# Tuning a minibinder against a cupin barrel protein

The target is Cupin 2 conserved barrel domain-containing protein, from Agaricales.

Target sequence: MTQNLPESISIAKGVTMTFLKNAEYVTRVTFTGDADCEGLFVPFHWHETHDEIMRIESGQIKIAMGSTPYKVYTPEDGEVFIPKGTPHSLMSVKGIPTVVMERTVPMDGSKELFFRNLFAIRGGPLGSLLPVMQVFYYGDGMPTFPIHIPWLEKAFVTLLGYYIAPLLGYQLKYPDLKKTS

Starting binder: SEEEEKEKAAIEKQLEANKKMLEARGDPEKVHEIQQEFVKYVKENGVSLRALIPLAILGFIAFLESFNLLN

In silico complex, binder last:
């Protein structure tokens, strides 16, 4: 059964995520770049089974991968490839209107599932560790600790997100999204 | 023992790094630099497996603090 979900969601003040159907990219994120635009900071994390590919359609985004410093990416950089297993972090550039596209390999609906559930958490990603870890577990997401220990980070997500969160009554709002081609 | 002294020193270094990261929250580039300096320290000084768990816990606390900057 196909759910009737909004195509776009507000993920922060001045920041909108649009889910694309039957397209090369799964998401388009738009930053207004206004003075009151909150922007976006995505802390270091990694994916076990998905490569991430980003394209800056307009504007700028800062990305750090592994131990490298943050680097500014623009449309001239083309597709930015983030291999599976690679810790990475993103942050918006204040005051610059920006459009960023993302796709994954494979394209299996996992990214949309992750984002729709993440931004459906009451109170947002802050202050709600168990439901966030639950979303991470099902969305192929692992936090990266300052000392990056992949098995420990995966064990953490598995314990909190897969075992503990359901025992305490947390459930994903969207446990399965029907893929549309 | 020499191993215990190395472990104590690594824990103290992590606590120092966490303090610096807390002072630099709101500046993810600075937080990243501080974290990478600590990682370099651990690699250069050879930290035992038994010390990795408390270091991961301390780093996890710093991650939770950083996570509060997600807007």
């Amino acid at each position: 059964m196909t759910q009737n979900l909004p195509e776009s969601i507000s993920i922060a003040k001045g920041v909108t995520m649009t889910f694309l159907k039957n397209a090369e990219y799964v998401t388009r994120v738009t930053f207004t770049g206004d003075a009151d635009c909150e922007g976006l900071f995505v802390p270091f994390h990694w994916h076990e089974t998905h490569d991430e590919i980003m394209r800056i359609e307009s504007g700028q985004i800062k990305i750090a991968m592994g131990s490298t410093p943050y680097k500014v990416y623009t449309p001239e950089d083309g597709e930015v490839f983030i291999p599976k297993g690679t810790p990475h972090s993103l942050m918006s550039v204040k005051g610059i209107p920006t459009v960023v596209m993302e796709r994954t390999v494979p394209m299996d609906g996992s990214k949309e599932l992750f984002f729709r559930n993440l931004f459906a958490i009451r109170g947002g990603p802050l202050g709600s560790l168990l439901p966030v870890m639950q979303v991470f577990y099902y969305g192929d997401g692992m936090p990266t600790f300052p000392i990056h220990i992949p098995w420990l980070e995966k064990a953490f997500v598995t314990l909190l997100g897969y075992y503990i969160a359901p025992l305490l009554g947390y459930q994903l709002k969207y446990p399965d999204l029907k893929k549309t081609s | 023992s020499e191993e215990e002294e190395k472990e104590k020193a690594a824990i103290e270094k992590q606590l120092e790094a966490n303090k610096k990261m807390l002072e630099a929250r709101g500046d993810p580039e600075k937080v990243h630099e501080i974290q990478q300096e600590f990682v370099k320290y651990v690699k250069e000084n050879g930290v035992s497996l038994r010390a990795l768990i408390p270091l991961a816990i301390l780093g996890f606390i710093a991650f939770l603090e950083s996570f509060n900057l997600l807007n």

All structures and effects described here come from computation, and none has been measured by experiment.

## Helices 2 and 3 along the target's loops

If the binder takes on Q35M/S66H, its complex with the target is predicted to form less readily. In the starting design, our template, Q35 on helix 2 rests against target P146, while S66 on helix 3 has no lasting partner. The variant cannot be placed reliably on the target, so its contacts offer no explanation, and both substitutions are dropped.

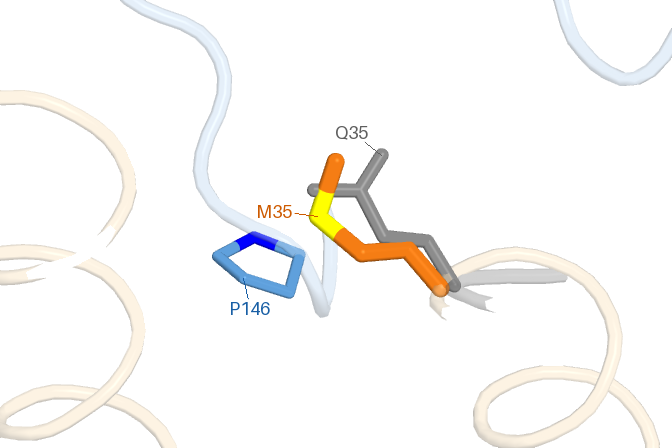
Q35M beside target P146, with the old side chain in gray, the new one in orange and the target in blue. Throughout, dashed lines are the polar contacts of just the one model drawn; the text goes by what most predictions agree on, which may be fewer bonds.

Under V42E/L52Q, the predicted affinity moves downward. Binder V42 on helix 2 grazes target I147, and L52 on helix 3 grazes target I149. Both become polar, and no dependable binding arrangement emerges. A charge near the greasy I147 could be costly, but the two effects cannot be separated here.

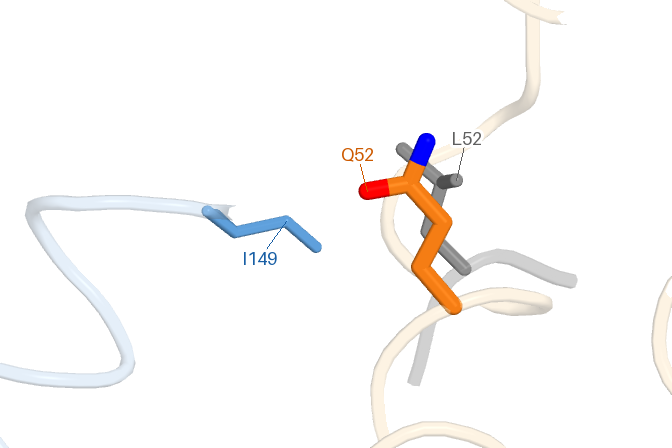
L52Q next to target I149.

Modeling suggests that, upon V42P/L55F, the binder loses much of its affinity. Both original residues lightly touch target I147, and where their replacements sit is uncertain. Proline lacks the backbone hydrogen that a helix needs for bonding, so damage to helix 2 is plausible, although the bulkier F55 may also contribute.

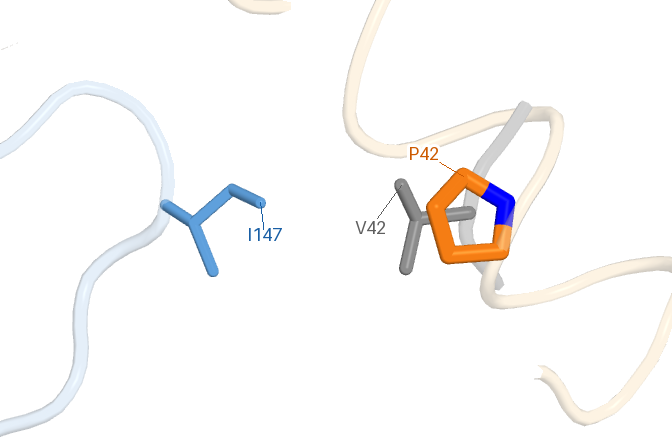
V42P near target I147, with the variant laid onto the template's pose.

If the binder undergoes E29I/F60I, the complex is expected to form far less readily. Binder E29 makes a salt bridge with target K62 and lies against Y70 and M91, while binder F60 nestles against target F145 and F156. The variant has no convincing docked structure. It gives up both a charge pair and an aromatic ring, and either loss could matter.

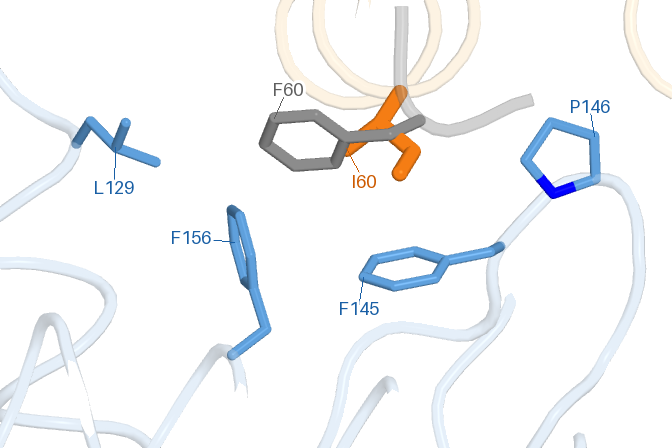
F60I among target L129, F145, P146 and F156.

Under A56K, the computed affinity drops. The small A56 on helix 3 sits just within reach of target F145, I149 and L152, all hydrophobic. The model finds no settled placement for the variant, but a long, charged lysine probably fits poorly where there is little room and nothing to offset its charge.

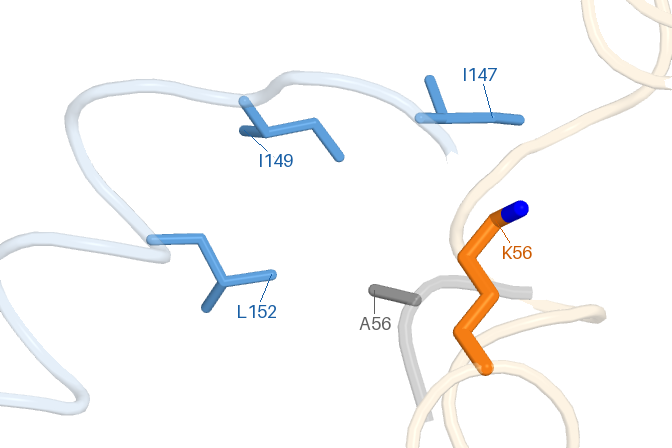
A56K with target I147, I149 and L152.

Modeling suggests that L52P/L70A costs the binder affinity. Binder L52 skims target I149, and L70, in the binder's tail loop, skims target L40, F41 and L126. The new contacts are unresolved. Proline may distort helix 3, and alanine offers less hydrophobic surface than leucine.

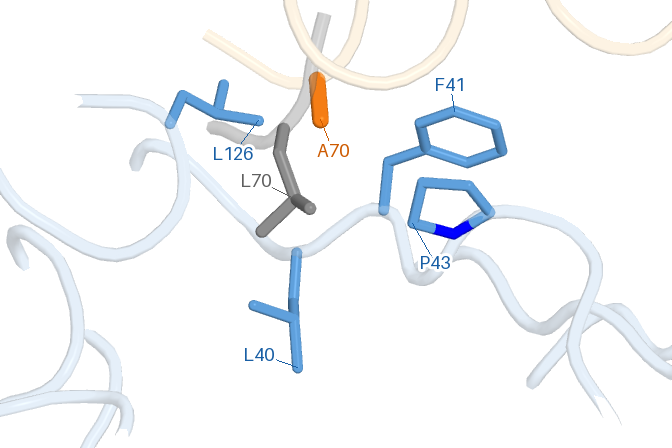
L70A near target L40, F41, P43 and L126.

With F38V/L64R, the complex is predicted to assemble less readily. Binder F38 presses on target I147, and binder L64 just reaches target L129. Valine shortens the first side chain and arginine brings charge to the second, so either could weaken a nonpolar contact, though there is no trustworthy structure to check.

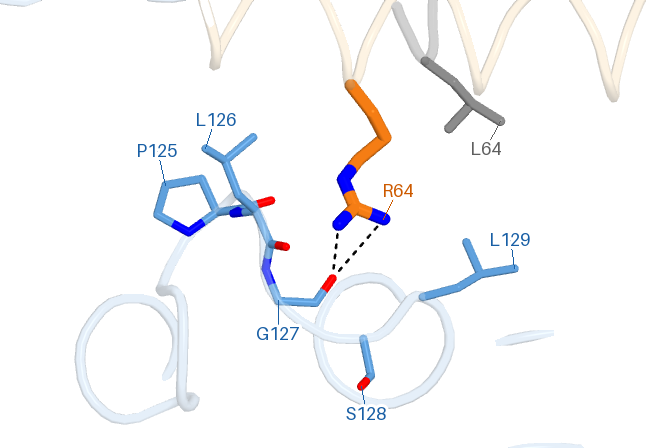
L64R alongside target residues P125 through L129.

Under H32E/A56F, the modeled affinity falls steeply. Binder H32 lies against target F44, S67 and Y70 and hydrogen bonds to the backbone of T68. Glutamate may be a poor substitute for that ring, while phenylalanine may overcrowd position 56. The variant finds no clear binding mode, and the starting design is still the template.

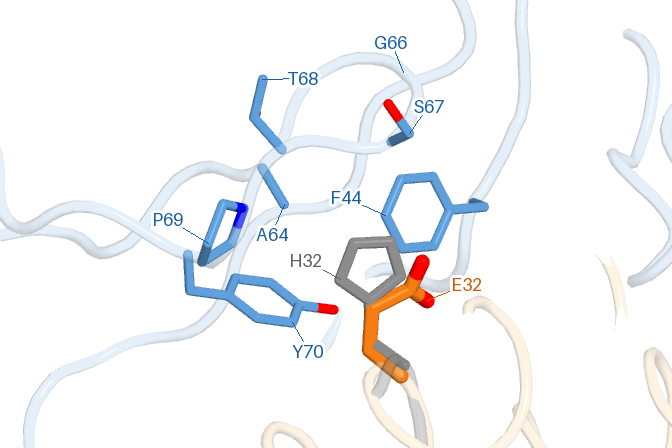
H32E, laid onto the template's pose, with target residues including F44, S67, T68 and Y70.

## The binder's tail and the contacts around target P146 and I147

Modeling suggests that, upon L52E/N71F, the binder gains a great deal of affinity. Where L52 only brushed target I149, E52 settles against target I147, presumably through the carbon stretch of its side chain. At the tail, N71 had no steady partner, and F71 makes a glancing contact with target L129.

Other contacts change too. Binder A56 now meets target I147, I57 meets target L152 and F60 meets target P146, while P28 leaves target Y70. Closer seating of helix 3 may explain the gain, though neither substitution can claim it alone. This variant becomes the template.

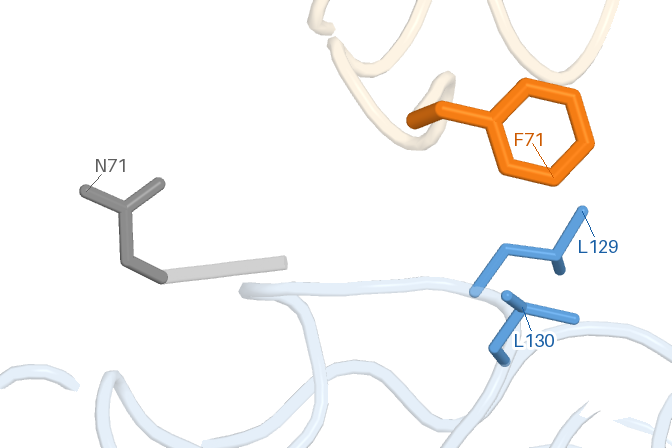
N71F near target L129 and L130, with the old binder laid onto the new pose.

If this template receives Q35F, the complex is expected to form far less readily. Q35 lies against target P146, whereas the F35 variant has no reliable position on the target. Aromatic rings often stack well on proline, so the likelier problem is that this one is too large for the space.

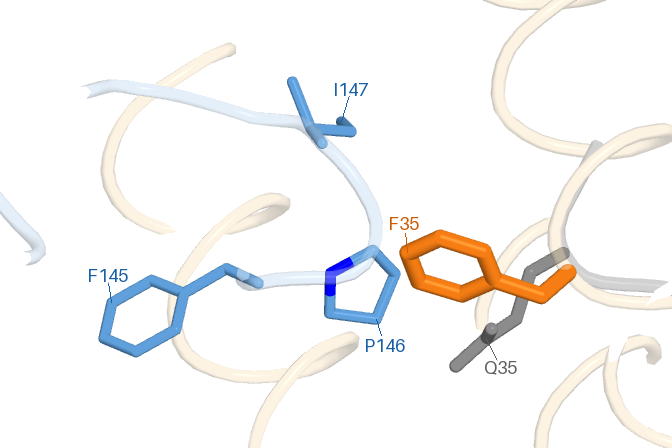
Q35F by target F145, P146 and I147, with the variant laid onto the template's pose.

Under A56Y, the predicted affinity moves sharply downward. Tyrosine keeps alanine's contacts with target F145 and I147 and adds P146, but the binder shifts. Its V39 and L55 come away from target I147, and its I53 from target W151. The ring seems to act as a wedge, gaining a local contact at the expense of its neighbors.

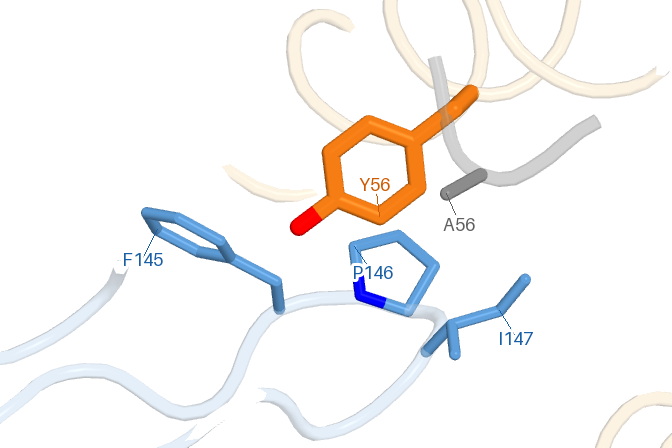
A56Y with target F145, P146 and I147, the old binder laid onto the new pose.

Modeling suggests that the binder gains affinity upon Q35I. Isoleucine sits against target P146 just as glutamine did, so no new partner explains the result. A compact, nonpolar side chain probably suits the proline ring better than an amide does, without the bulk of phenylalanine. I35 joins the template.

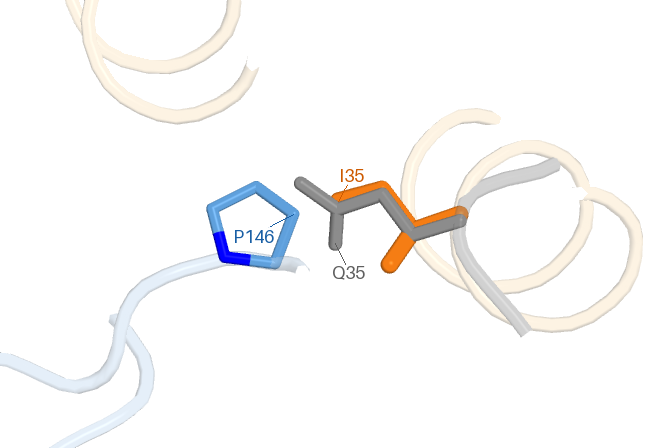
Q35I against target P146.

If the binder undergoes A56F, its complex is predicted to form much less readily. A56 is tucked against target F145 and I147, and with phenylalanine there the model cannot settle on an arrangement. This time the substitution comes alone, and since it adds neither a charge nor a hydroxyl, size is the likely cause.

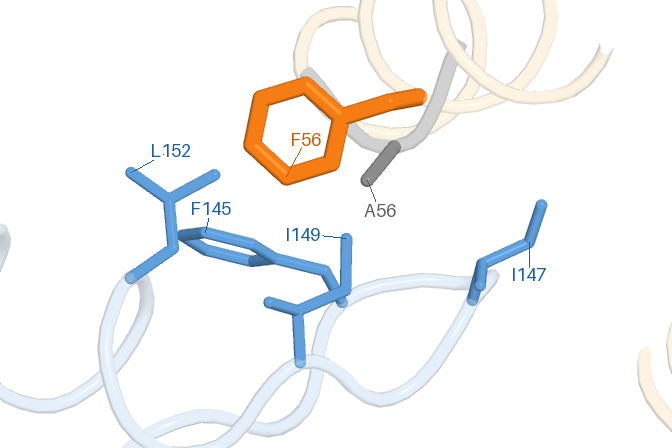
A56F amid target F145, I147, I149 and L152.

Under L69P, the computed affinity drops a long way. L69 in the binder's tail only grazes target P43 and L129, and proline keeps no steady contact. Binder I57 also loses its hold on target L152. Such light tail contacts hardly explain so large an effect, so proline's restricted backbone may be altering how helix 3 sits.

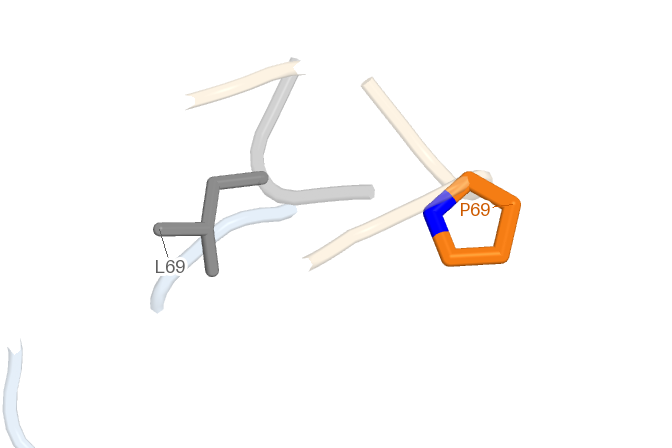
L69P, with the old binder laid onto the new pose and no target residue close enough to draw.

Modeling suggests a large loss of affinity upon I35D/A56L. In the template, I35 covers target P146 and A56 fits against target F145 and I147, but the variant cannot be docked with any certainty. Aspartate puts a charge at a nonpolar contact and leucine enlarges position 56, so both are suspects. Neither is kept.

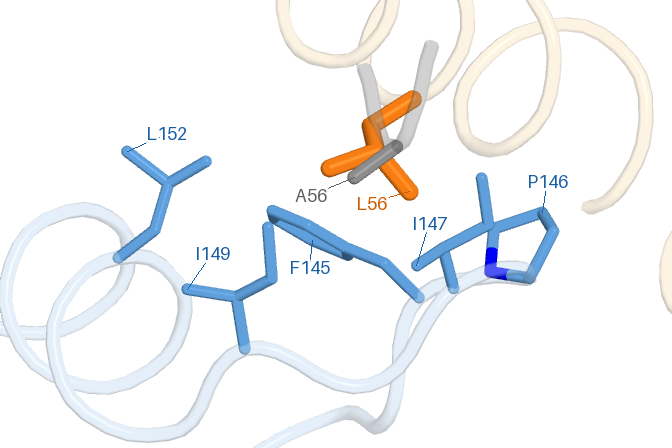
A56L with target F145, P146, I147, I149 and L152.

If the binder takes on E52Q/F71N, the complex is predicted to form more readily. In the current template, E52 only brushes target I147 and I149, whereas Q52 rests properly against I147. Binder position 71 returns to asparagine, trading a light touch on target S128 for light touches on G127 and S128. A neutral amide may be easier than a charge to hold beside isoleucine, though the two substitutions are not tested separately. Both are kept.

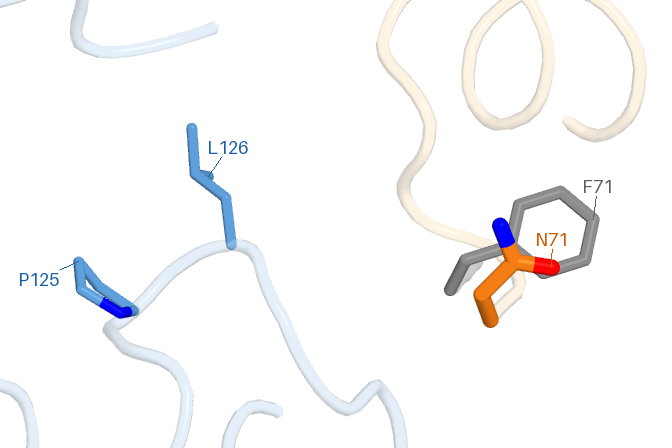
F71N with target P125 and L126.

## What this target wants from a binder

The best design overall is: SEEEEKEKAAIEKQLEANKKMLEARGDPEKVHEIIQEFVKYVKENGVSLRAQIPLAILGFIAFLESFNLLN

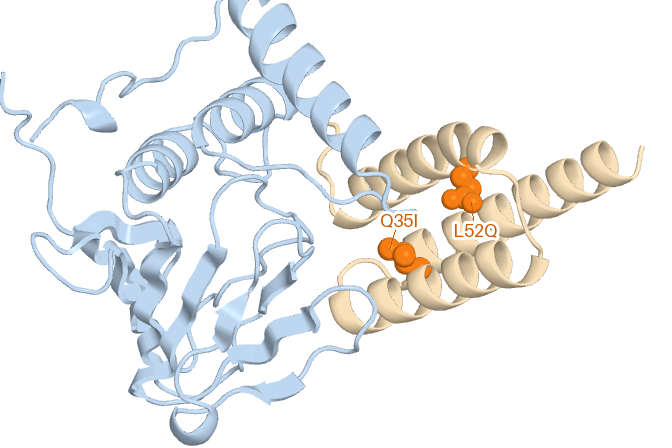
The whole final complex, with the target in pale blue, the binder in pale orange and the side chains of Q35I and L52Q as orange spheres.

This design differs from the start only by Q35I/L52Q, yet its predicted binding is far better and its interface is modeled with confidence. F71 is therefore not needed for the overall gain. The result also hints that V42E was the liability in V42E/L52Q, although that variant had a different background.

The predictions favor close, mostly hydrophobic packing around the target's F145, P146 and I147 loop and the nearby W151, L152 and F156. Binder I35 and F38 supply it from helix 2, and I53, L55, A56, I57 and F60 from helix 3. Position 35 does best with a compact nonpolar side chain, isoleucine. Position 56 favors staying small, since every variant with a larger residue there fares worse. At position 52, neutral glutamine appears to suit target I147, though the evidence comes only from paired substitutions.

On a second patch, binder E29 pairs with target K62, and H32 bonds to the backbone of target T68. Binder P28, F63, F67 and L69 add nonpolar contacts across target F41, P43, M91 and L126. Keeping the acid at 29 and the rings at 32, 38 and 60 looks prudent, although none is changed alone.

The predictions argue against bulk at 56, phenylalanine at 35 and proline at 69, and less directly against prolines within the helices. Above all, they favor side chains that let the neighboring residues stay seated on the target.